# Fitting a nanobody to the ATP synthase epsilon chain

This site on the ATP synthase epsilon chain from Eubacteriales posed a problem of mixed chemistry. Its strands placed hydrophobic side chains beside acidic and basic ones, so a binder had to cover a greasy surface while accommodating the neighboring charges.

Target: MAEAKIRLRIVTPSKELYNDNADMVIMRGTSGDIGVLKGHQPLTTTLGYGLLKIKNGEKELISTLFGGFVDVQPDVITIITDSAEWLDDIDIKRAEDAKKRAEERLNSKDANIDFLRAELALKRANLRINSKR

Starting nanobody: QVQLVESGGGLVQAGGSLRLSCAASGFTSDDAYLGWYRQAPGKEREFVAAIHRSRDSTYYADSVKGRFTISRDNAKNTVYLQMNSLKPEDTAVYYCAVYIIRSSGNGRAKPYWGQGTQVTVSS

Predicted structure:
């Protein structure tokens, strides 16, 4: 497989989530999953809502990854995302509460509800809940 | 000591336009992203647009594609956000941000932020 590691840096609005080497990085773009190894041609694209998987040696790290963008260069991948959370750090009770709130908004007849934003919130909550299963 | 100063916010009617500016200083890396986030009352801060400091790569949230254009003037170390066809839902405080990718210091735990500029879109 790849003989050298690529540098992966993941930044959220509040913190740097990851800054280390990786053998392979798999993430959800807006049109499907994107897999990146060292030496990948430059690629810039927008991220969808899904899971990020990082292989580093025998370890595999999994995070939610909700929106943002990725800049792939031959020796470094930079992910700047709106929201990311390690699978082990997900608070399932908070995710279930967020799901309930999003469902209430989508069922509301209030003309002021931003239904697109509520649908995205529901998608985030479901992805968090399902990732723990 | 990264400093970011936003300007250009204000009150505008729906359908109107505004241009935001962010003057940046205190960093020298060409491998950085400058961009805009926004936050409405009671909501989380959300991504709007970003541009790489030295490459022509631009990035937009789906909600603003086709209406907003990000650009930069490296001689002035300034990034701009042209906002056209504004809607009431674009009302928020807009924050300039910098993500420095290859910093050698201990400041890599979070991005750098400006203090924000208010944009209000009335119907």
């Amino acid at each position: 497989m790849a003989e050298a590691k690529i540098r992966l840096r993941i930044v959220t609005p509040s913190k740097e989530l990851y800054n280390d080497n990786a053998d392979m990085v798999i993430m959800r773009g807006t049109s499907g999953d994107i897999g990146v190894l060292k030496g990948h041609q430059p690629l810039t694209t927008t991220l969808g809502y899904g899971l990020l998987k990082i292989k580093n040696g025998e370890k595999e790290l999994i995070s939610t990854l909700f929106g943002g963008f990725v800049d792939v260069q031959p020796d470094v991948i930079t992910i700047i995302t709106d929201s990311a959370e390690w699978l082990d750090d997900i608070d399932i009770k908070r995710a279930e509460d967020a799901k309930k709130r999003a469902e209430e908004r989508l069922n509301s007849k209030d003309a002021n509800i931003d239904f697109l934003r509520a649908e995205l919130a529901l998608k985030r909550a479901n992805l968090r809940i399902n990732s723990k299963r | 000591q990264v400093q970011l100063v936003e300007s250009g916010g204000g009150l505008v009617q729906a359908g109107g336009s505004l241009r935001l500016s962010c003057a940046a200083s205190g960093f020298t890396s060409d491998d950085a992203y400058l961009g805009w986030y926004r936050q409405a009352p009671g909501k989380e801060r959300e991504f709007v647009a970003a541009i790489h400091r030295s490459r022509d790569s631009t990035y937009y949230a789906d909600s603003v594609k086709g209406r907003f254009t990000i650009s930069r003037d490296n001689a002035k170390n300034t990034v701009y956000l042209q906002m056209n066809s504004l809607k009431p839902e674009d009302t928020a405080v807009y924050y300039c941000a910098v993500y420095i990718i290859r910093s050698s210091g201990n400041g890599r735990a979070k991005p750098y932020w400006g203090q924000g500029t208010q944009v209000t879109v009335s119907s």

All structures and binding effects here came from computation rather than measurement. Numbering runs sequentially along each chain, not by an antibody scheme. A script chose the edits, applying each set to the current lead.

## The strand face and its rim

The first variant was Y99→F in CDR3, where the tyrosine lay against target V11 and I80. In silico, it raised affinity and became the current lead. Phenylalanine kept both contacts, and these nonpolar partners probably had little use for a hydroxyl.

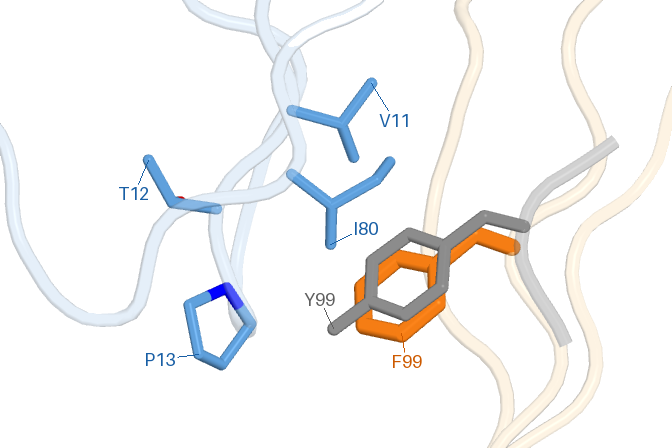
Y99→F beside target V11, P13 and I80, with the old side chain gray, the new one orange and target residues blue. The close-ups each come from a single predicted structure, whose polar contacts are dashed; the description keeps to bonds found in a majority of the models.

Next came D31→T + R108→Q. In CDR1, D31 formed a salt bridge with target R9, while R108 in CDR3 rested on target E16. This variant was predicted to be less able to bind. Q108 still reached target E16, but T31 held no steady contact and the pose shifted. Losing the salt bridge was a plausible cause, though both edits removed a charge.

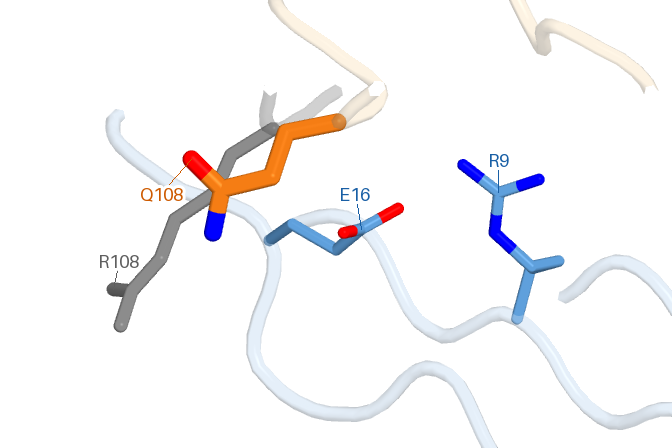
R108→Q with target R9 and E16.

Y33→M + I101→Y changed two central residues. Y33 in CDR1 touched target F69, D71, T78 and I80, hydrogen bonding to D71, and I101 in CDR3 met target R9 and T78. Predicted affinity trailed the current lead's by a wide margin. No reliable binding arrangement emerged. Methionine lacks both ring and hydroxyl, which may have mattered, but Y101 could also have been responsible.

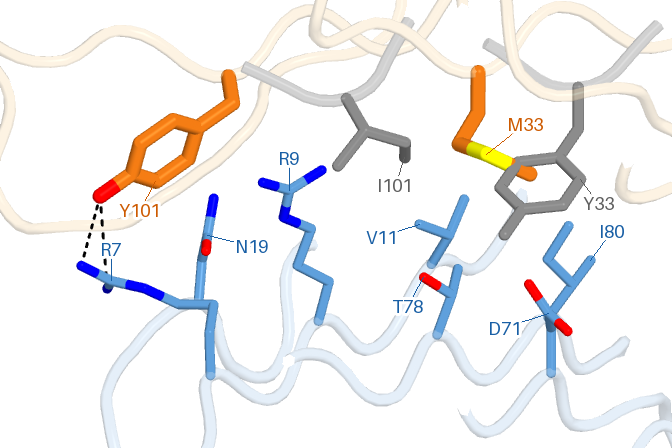
Y33→M + I101→Y with target R9, V11, D71, T78 and I80.

## CDR2 position 59 and the CDR3 loop

In Y59→F + N106→G, the tyrosine had covered target T44, F69 and D71 and hydrogen bonded to D71, whereas N106 had no lasting contact. The computed verdict was improved binding, and both edits were carried forward. F59 kept the packing without the hydrogen bond, and G106 stayed off the target. An unfavorable approach between framework K43 and target R117 also disappeared. The gain could have come from easier burial of the ring, that relief or a more flexible loop.

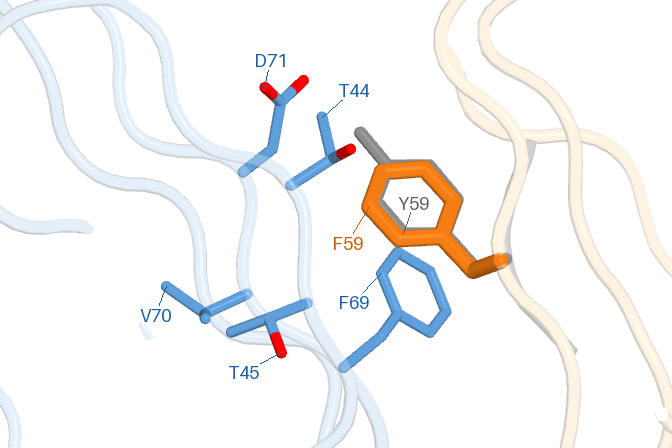
Y59→F with target T44, F69 and D71.

F59→P + P111→R replaced that ring and a CDR3 proline nestled against target P13 and S14. The pair probably left the modelled binder holding less tightly. P59 lost target D71, R111 touched only target P13, and binder A109 lost its packing and backbone hydrogen bond with target E16. The cost may have lain in these combined losses.

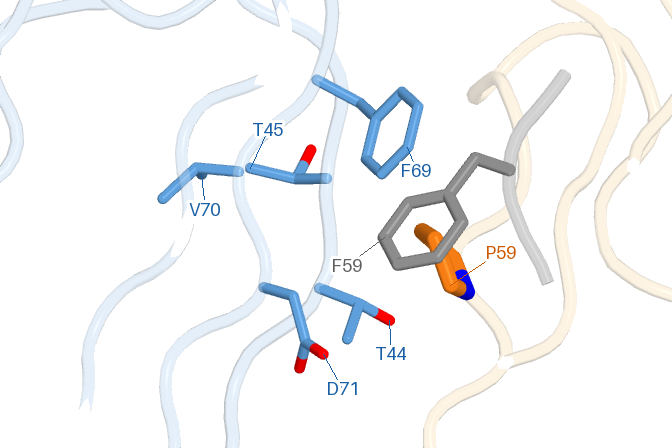
F59→P with target T44, F69 and D71.

F59→Y + P111→W altered the same two positions and their contacts. With these edits introduced, predicted affinity fell. Y59 regained its hydrogen bond to target D71, W111 met target T12, P13 and I80, and binder Y37 bonded to target D82. Yet A109 again let go of target E16, suggesting that the added contacts did not make up for disturbing CDR3.

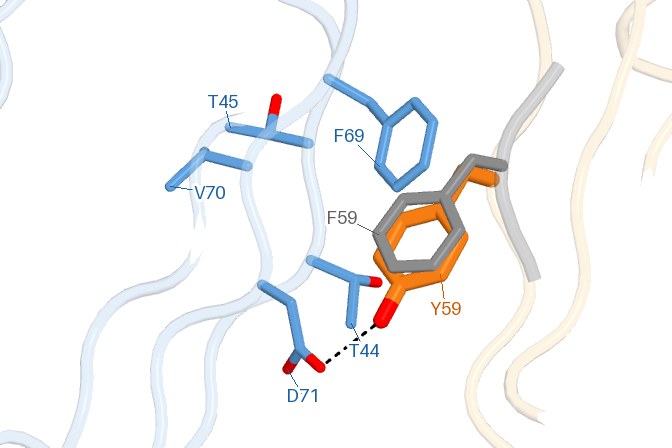
F59→Y with target T44, F69 and D71.

I101→F + P111→R exchanged the isoleucine on target R9 and T78 and the proline on target P13 and S14. In silico, affinity increased, making this the current lead. F101 kept the old contacts and added target V11 and I80, while R111 lay against target K15. Binder A109 lost only its packing on target E16. Fuller coverage of the hydrophobic patch was a likely explanation, although F101 was not tested alone.

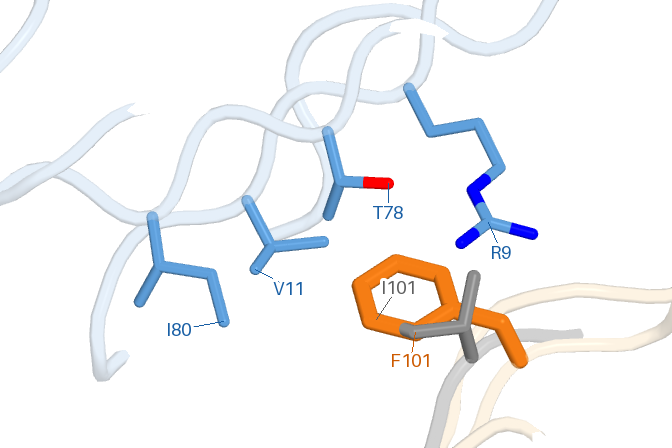
I101→F with target R9, V11, T78 and I80.

## Along CDR2 and the neighboring loops

R53→W changed a CDR2 residue with no stable target contact. The variant was predicted to be about as able to bind, so the current lead stayed. Tryptophan found no partner either, and its extra hydrophobic surface presumably went unused.

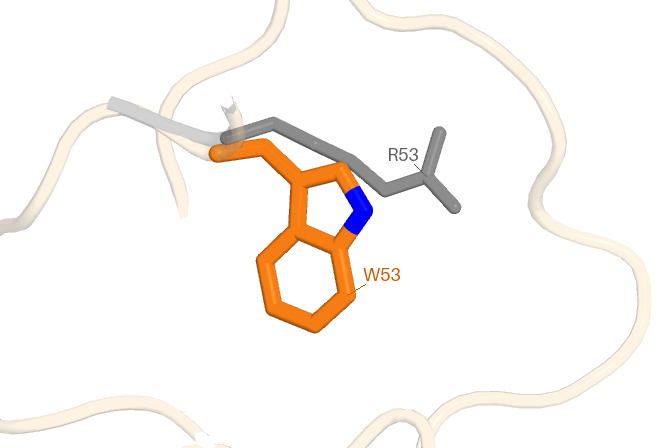
R53→W, with no target residue close enough to draw.

D31→L + F59→I replaced the aspartate paired with target R9 and the ring on target T44, F69 and D71. Computed affinity fell far short of the current lead's. L31 made no steady contact, and I59 touched target T44, T45 and F69 in a shifted pose. Binder F99 left target V11, and backbone bonds to target T46 and E16 broke, though new contacts formed elsewhere. Both variants lacking D31 had now shifted, suggesting that its salt bridge helped position the binder.

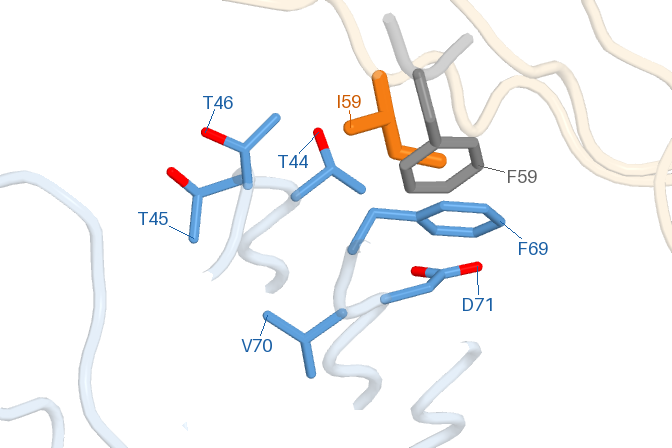
F59→I with target T44, T45, F69 and D71.

F59→P was then tried alone, again removing the ring from target T44, F69 and D71. The modelled verdict was essentially unchanged binding, and F59 stayed. Proline retained target T44 and F69, so an aromatic ring seemed dispensable here, at least in this background.

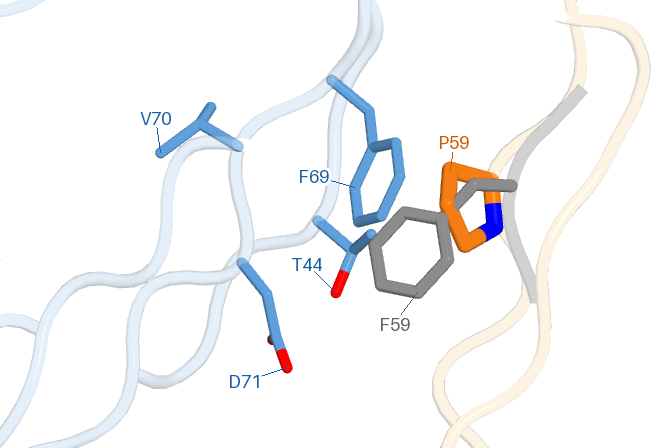
F59→P with target T44, F69 and D71.

In S57→A + S103→N, S57 had only grazed target T44, D71 and Q73, and S103 in CDR3 had no regular partner. The pair probably left the modelled binder holding just as tightly, and was not kept. A57 brushed target T44, while N103 hydrogen bonded to target R9. Such a bond may gain little over one to water.

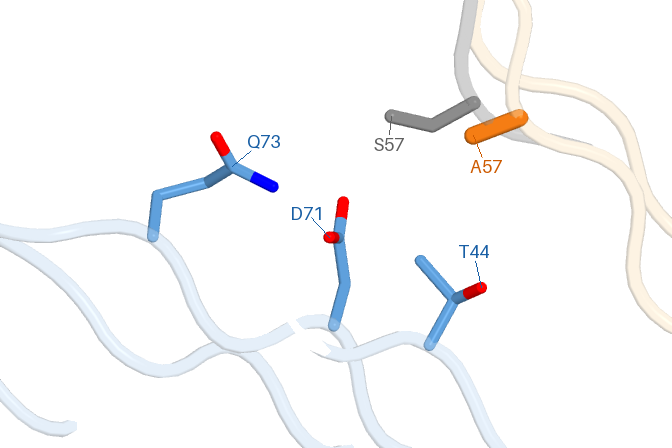
S57→A with target T44, D71 and Q73.

## Around target D71 and the P13 loop

R55→S + F101→R replaced a CDR2 arginine that salt bridged to target D71 and touched Q73, plus the ring spanning target R9, V11, T78 and I80. With both introduced, predicted affinity dropped sharply. The binder adopted a different pose, with S55 disengaged and R101 against target T46. Removing a salt bridge while putting a positive charge beside target R9 and the hydrophobic patch probably undermined the original arrangement.

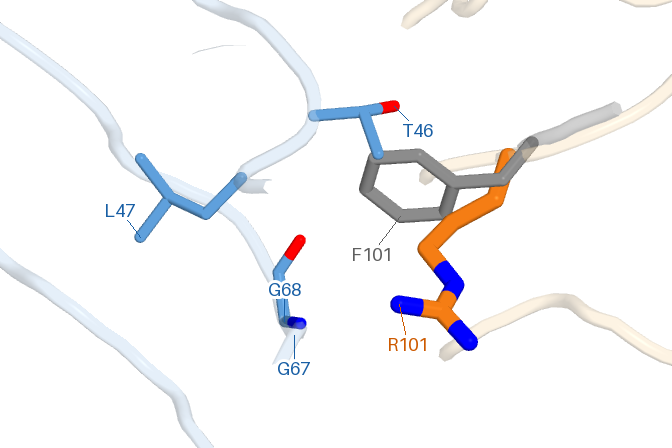
F101→R with target T46, L47, G67 and G68, the old binder laid onto the new pose.

R55→P + F99→H changed the same arginine and the ring on target V11 and I80. In silico, this lowered affinity. P55 kept only target Q73. H99 retained both neighbors, but binder F101 lost target I80. The missing salt bridge and more polar ring plausibly outweighed new hydrogen bonds to target S14 and N19.

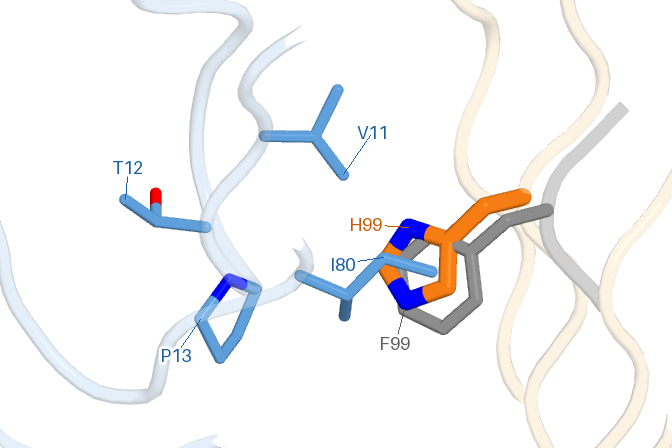
F99→H with target V11, P13 and I80.

For T58→S + R111→N, the threonine had skimmed target T44 and the arginine had leaned on target K15. The variant was expected to be equally able to bind, leaving the current lead in place. S58 had no steady contact, while N111 hydrogen bonded to the backbone of target T12 and P13, and framework G42 to target R117. These bonds may have offset the lost packing.

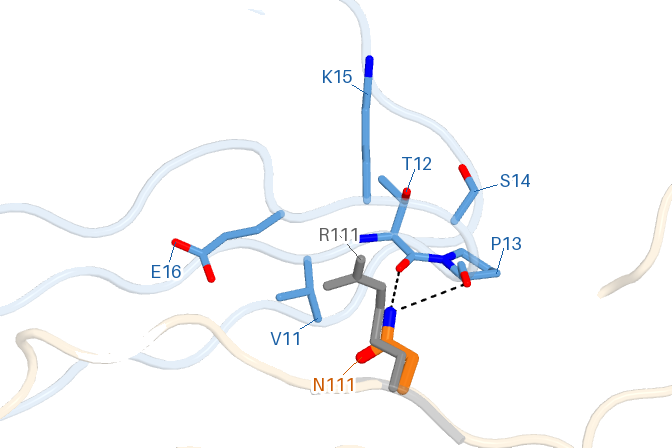
R111→N with target T12, P13 and K15.

S57→D + G105→A altered two marginal contacts, the serine's with target T44, D71 and Q73 and the glycine's with target R7. Predicted affinity roughly equalled the current lead's, and neither edit was retained. A105 made no steady contact. D57 packed on target T44 but sat near the like charge of D71, effects that perhaps cancelled.

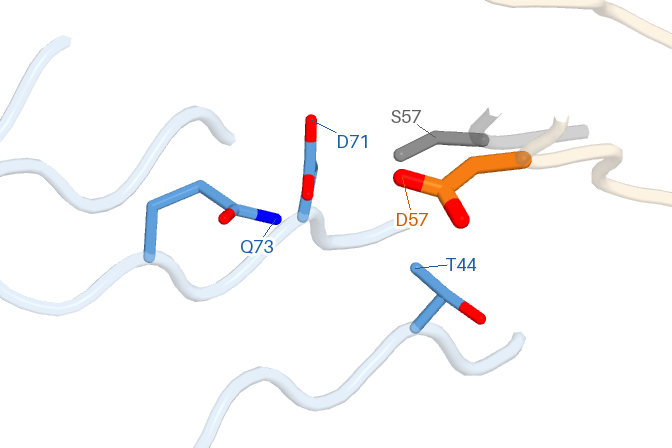
S57→D with target T44, D71 and Q73.

H52→Y + R111→E replaced a CDR2 histidine at the fringe of target D71 and the arginine on target K15. The computed verdict was greatly reduced binding. Y52 had no stable partner, and E111 hydrogen bonded to the backbone of target S14. Those contacts did not explain so large a drop, though an acid near target E16 or added bulk at 52 might have contributed.

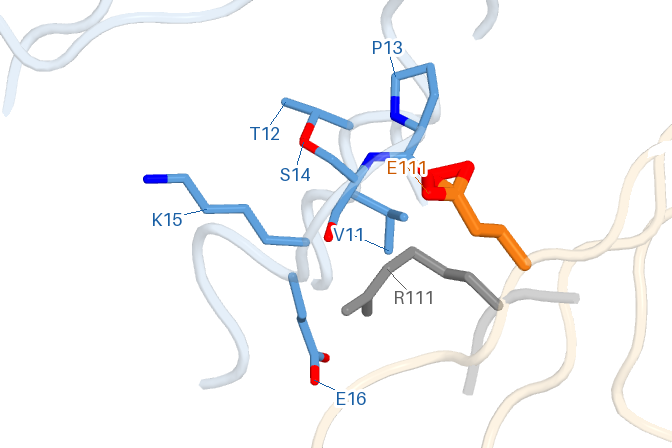
R111→E with target S14, K15 and E16.

R102→S shortened a CDR3 side chain that only flanked target R9. It probably left the modelled binder holding as tightly as before, and was not adopted. S102 made no steady contact, while binder G105 gained a backbone hydrogen bond to target R7. The arginine had apparently contributed little.

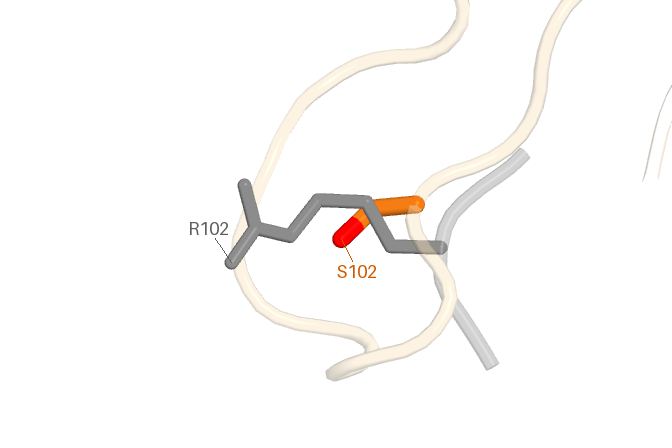
R102→S, with no target residue close enough to draw.

## What this target wants

The best design carried Y59→F + Y99→F + I101→F + N106→G + P111→R. It was predicted to bind far better than the start, with moderate confidence in its interface.

Final nanobody: QVQLVESGGGLVQAGGSLRLSCAASGFTSDDAYLGWYRQAPGKEREFVAAIHRSRDSTFYADSVKGRFTISRDNAKNTVYLQMNSLKPEDTAVYYCAVFIFRSSGGGRAKRYWGQGTQVTVSS

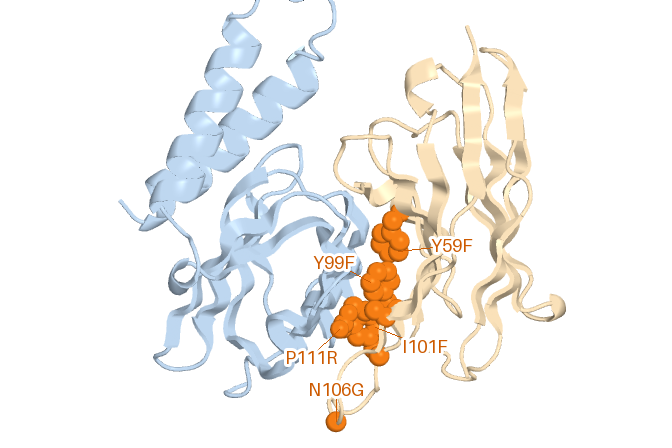
The final complex, with the target pale blue, the binder pale orange and side chains that differ from the start as orange spheres.

The predictions favored nonpolar rings at binder positions 99 and 101, covering target V11 and I80, with Y33 bridging target F69, D71, T78 and I80. They also favored keeping two salt bridges, binder D31 to target R9 and binder R55 to target D71. Of the retained edits, only Y99→F was tested alone.

Binder position 59 accepted phenylalanine or proline against target T44 and F69, and 111 accepted arginine or asparagine. Changes at 53, 57, 58, 102, 103 and 105 made little predicted difference. The models argued against losing either salt bridge, replacing Y33, putting histidine at 99 or tyrosine or arginine at 101, and breaking the backbone bond from binder A109 to target E16. Tryptophan or glutamate at 111 and tyrosine at 52 also deserved caution, although all these warnings came from paired edits.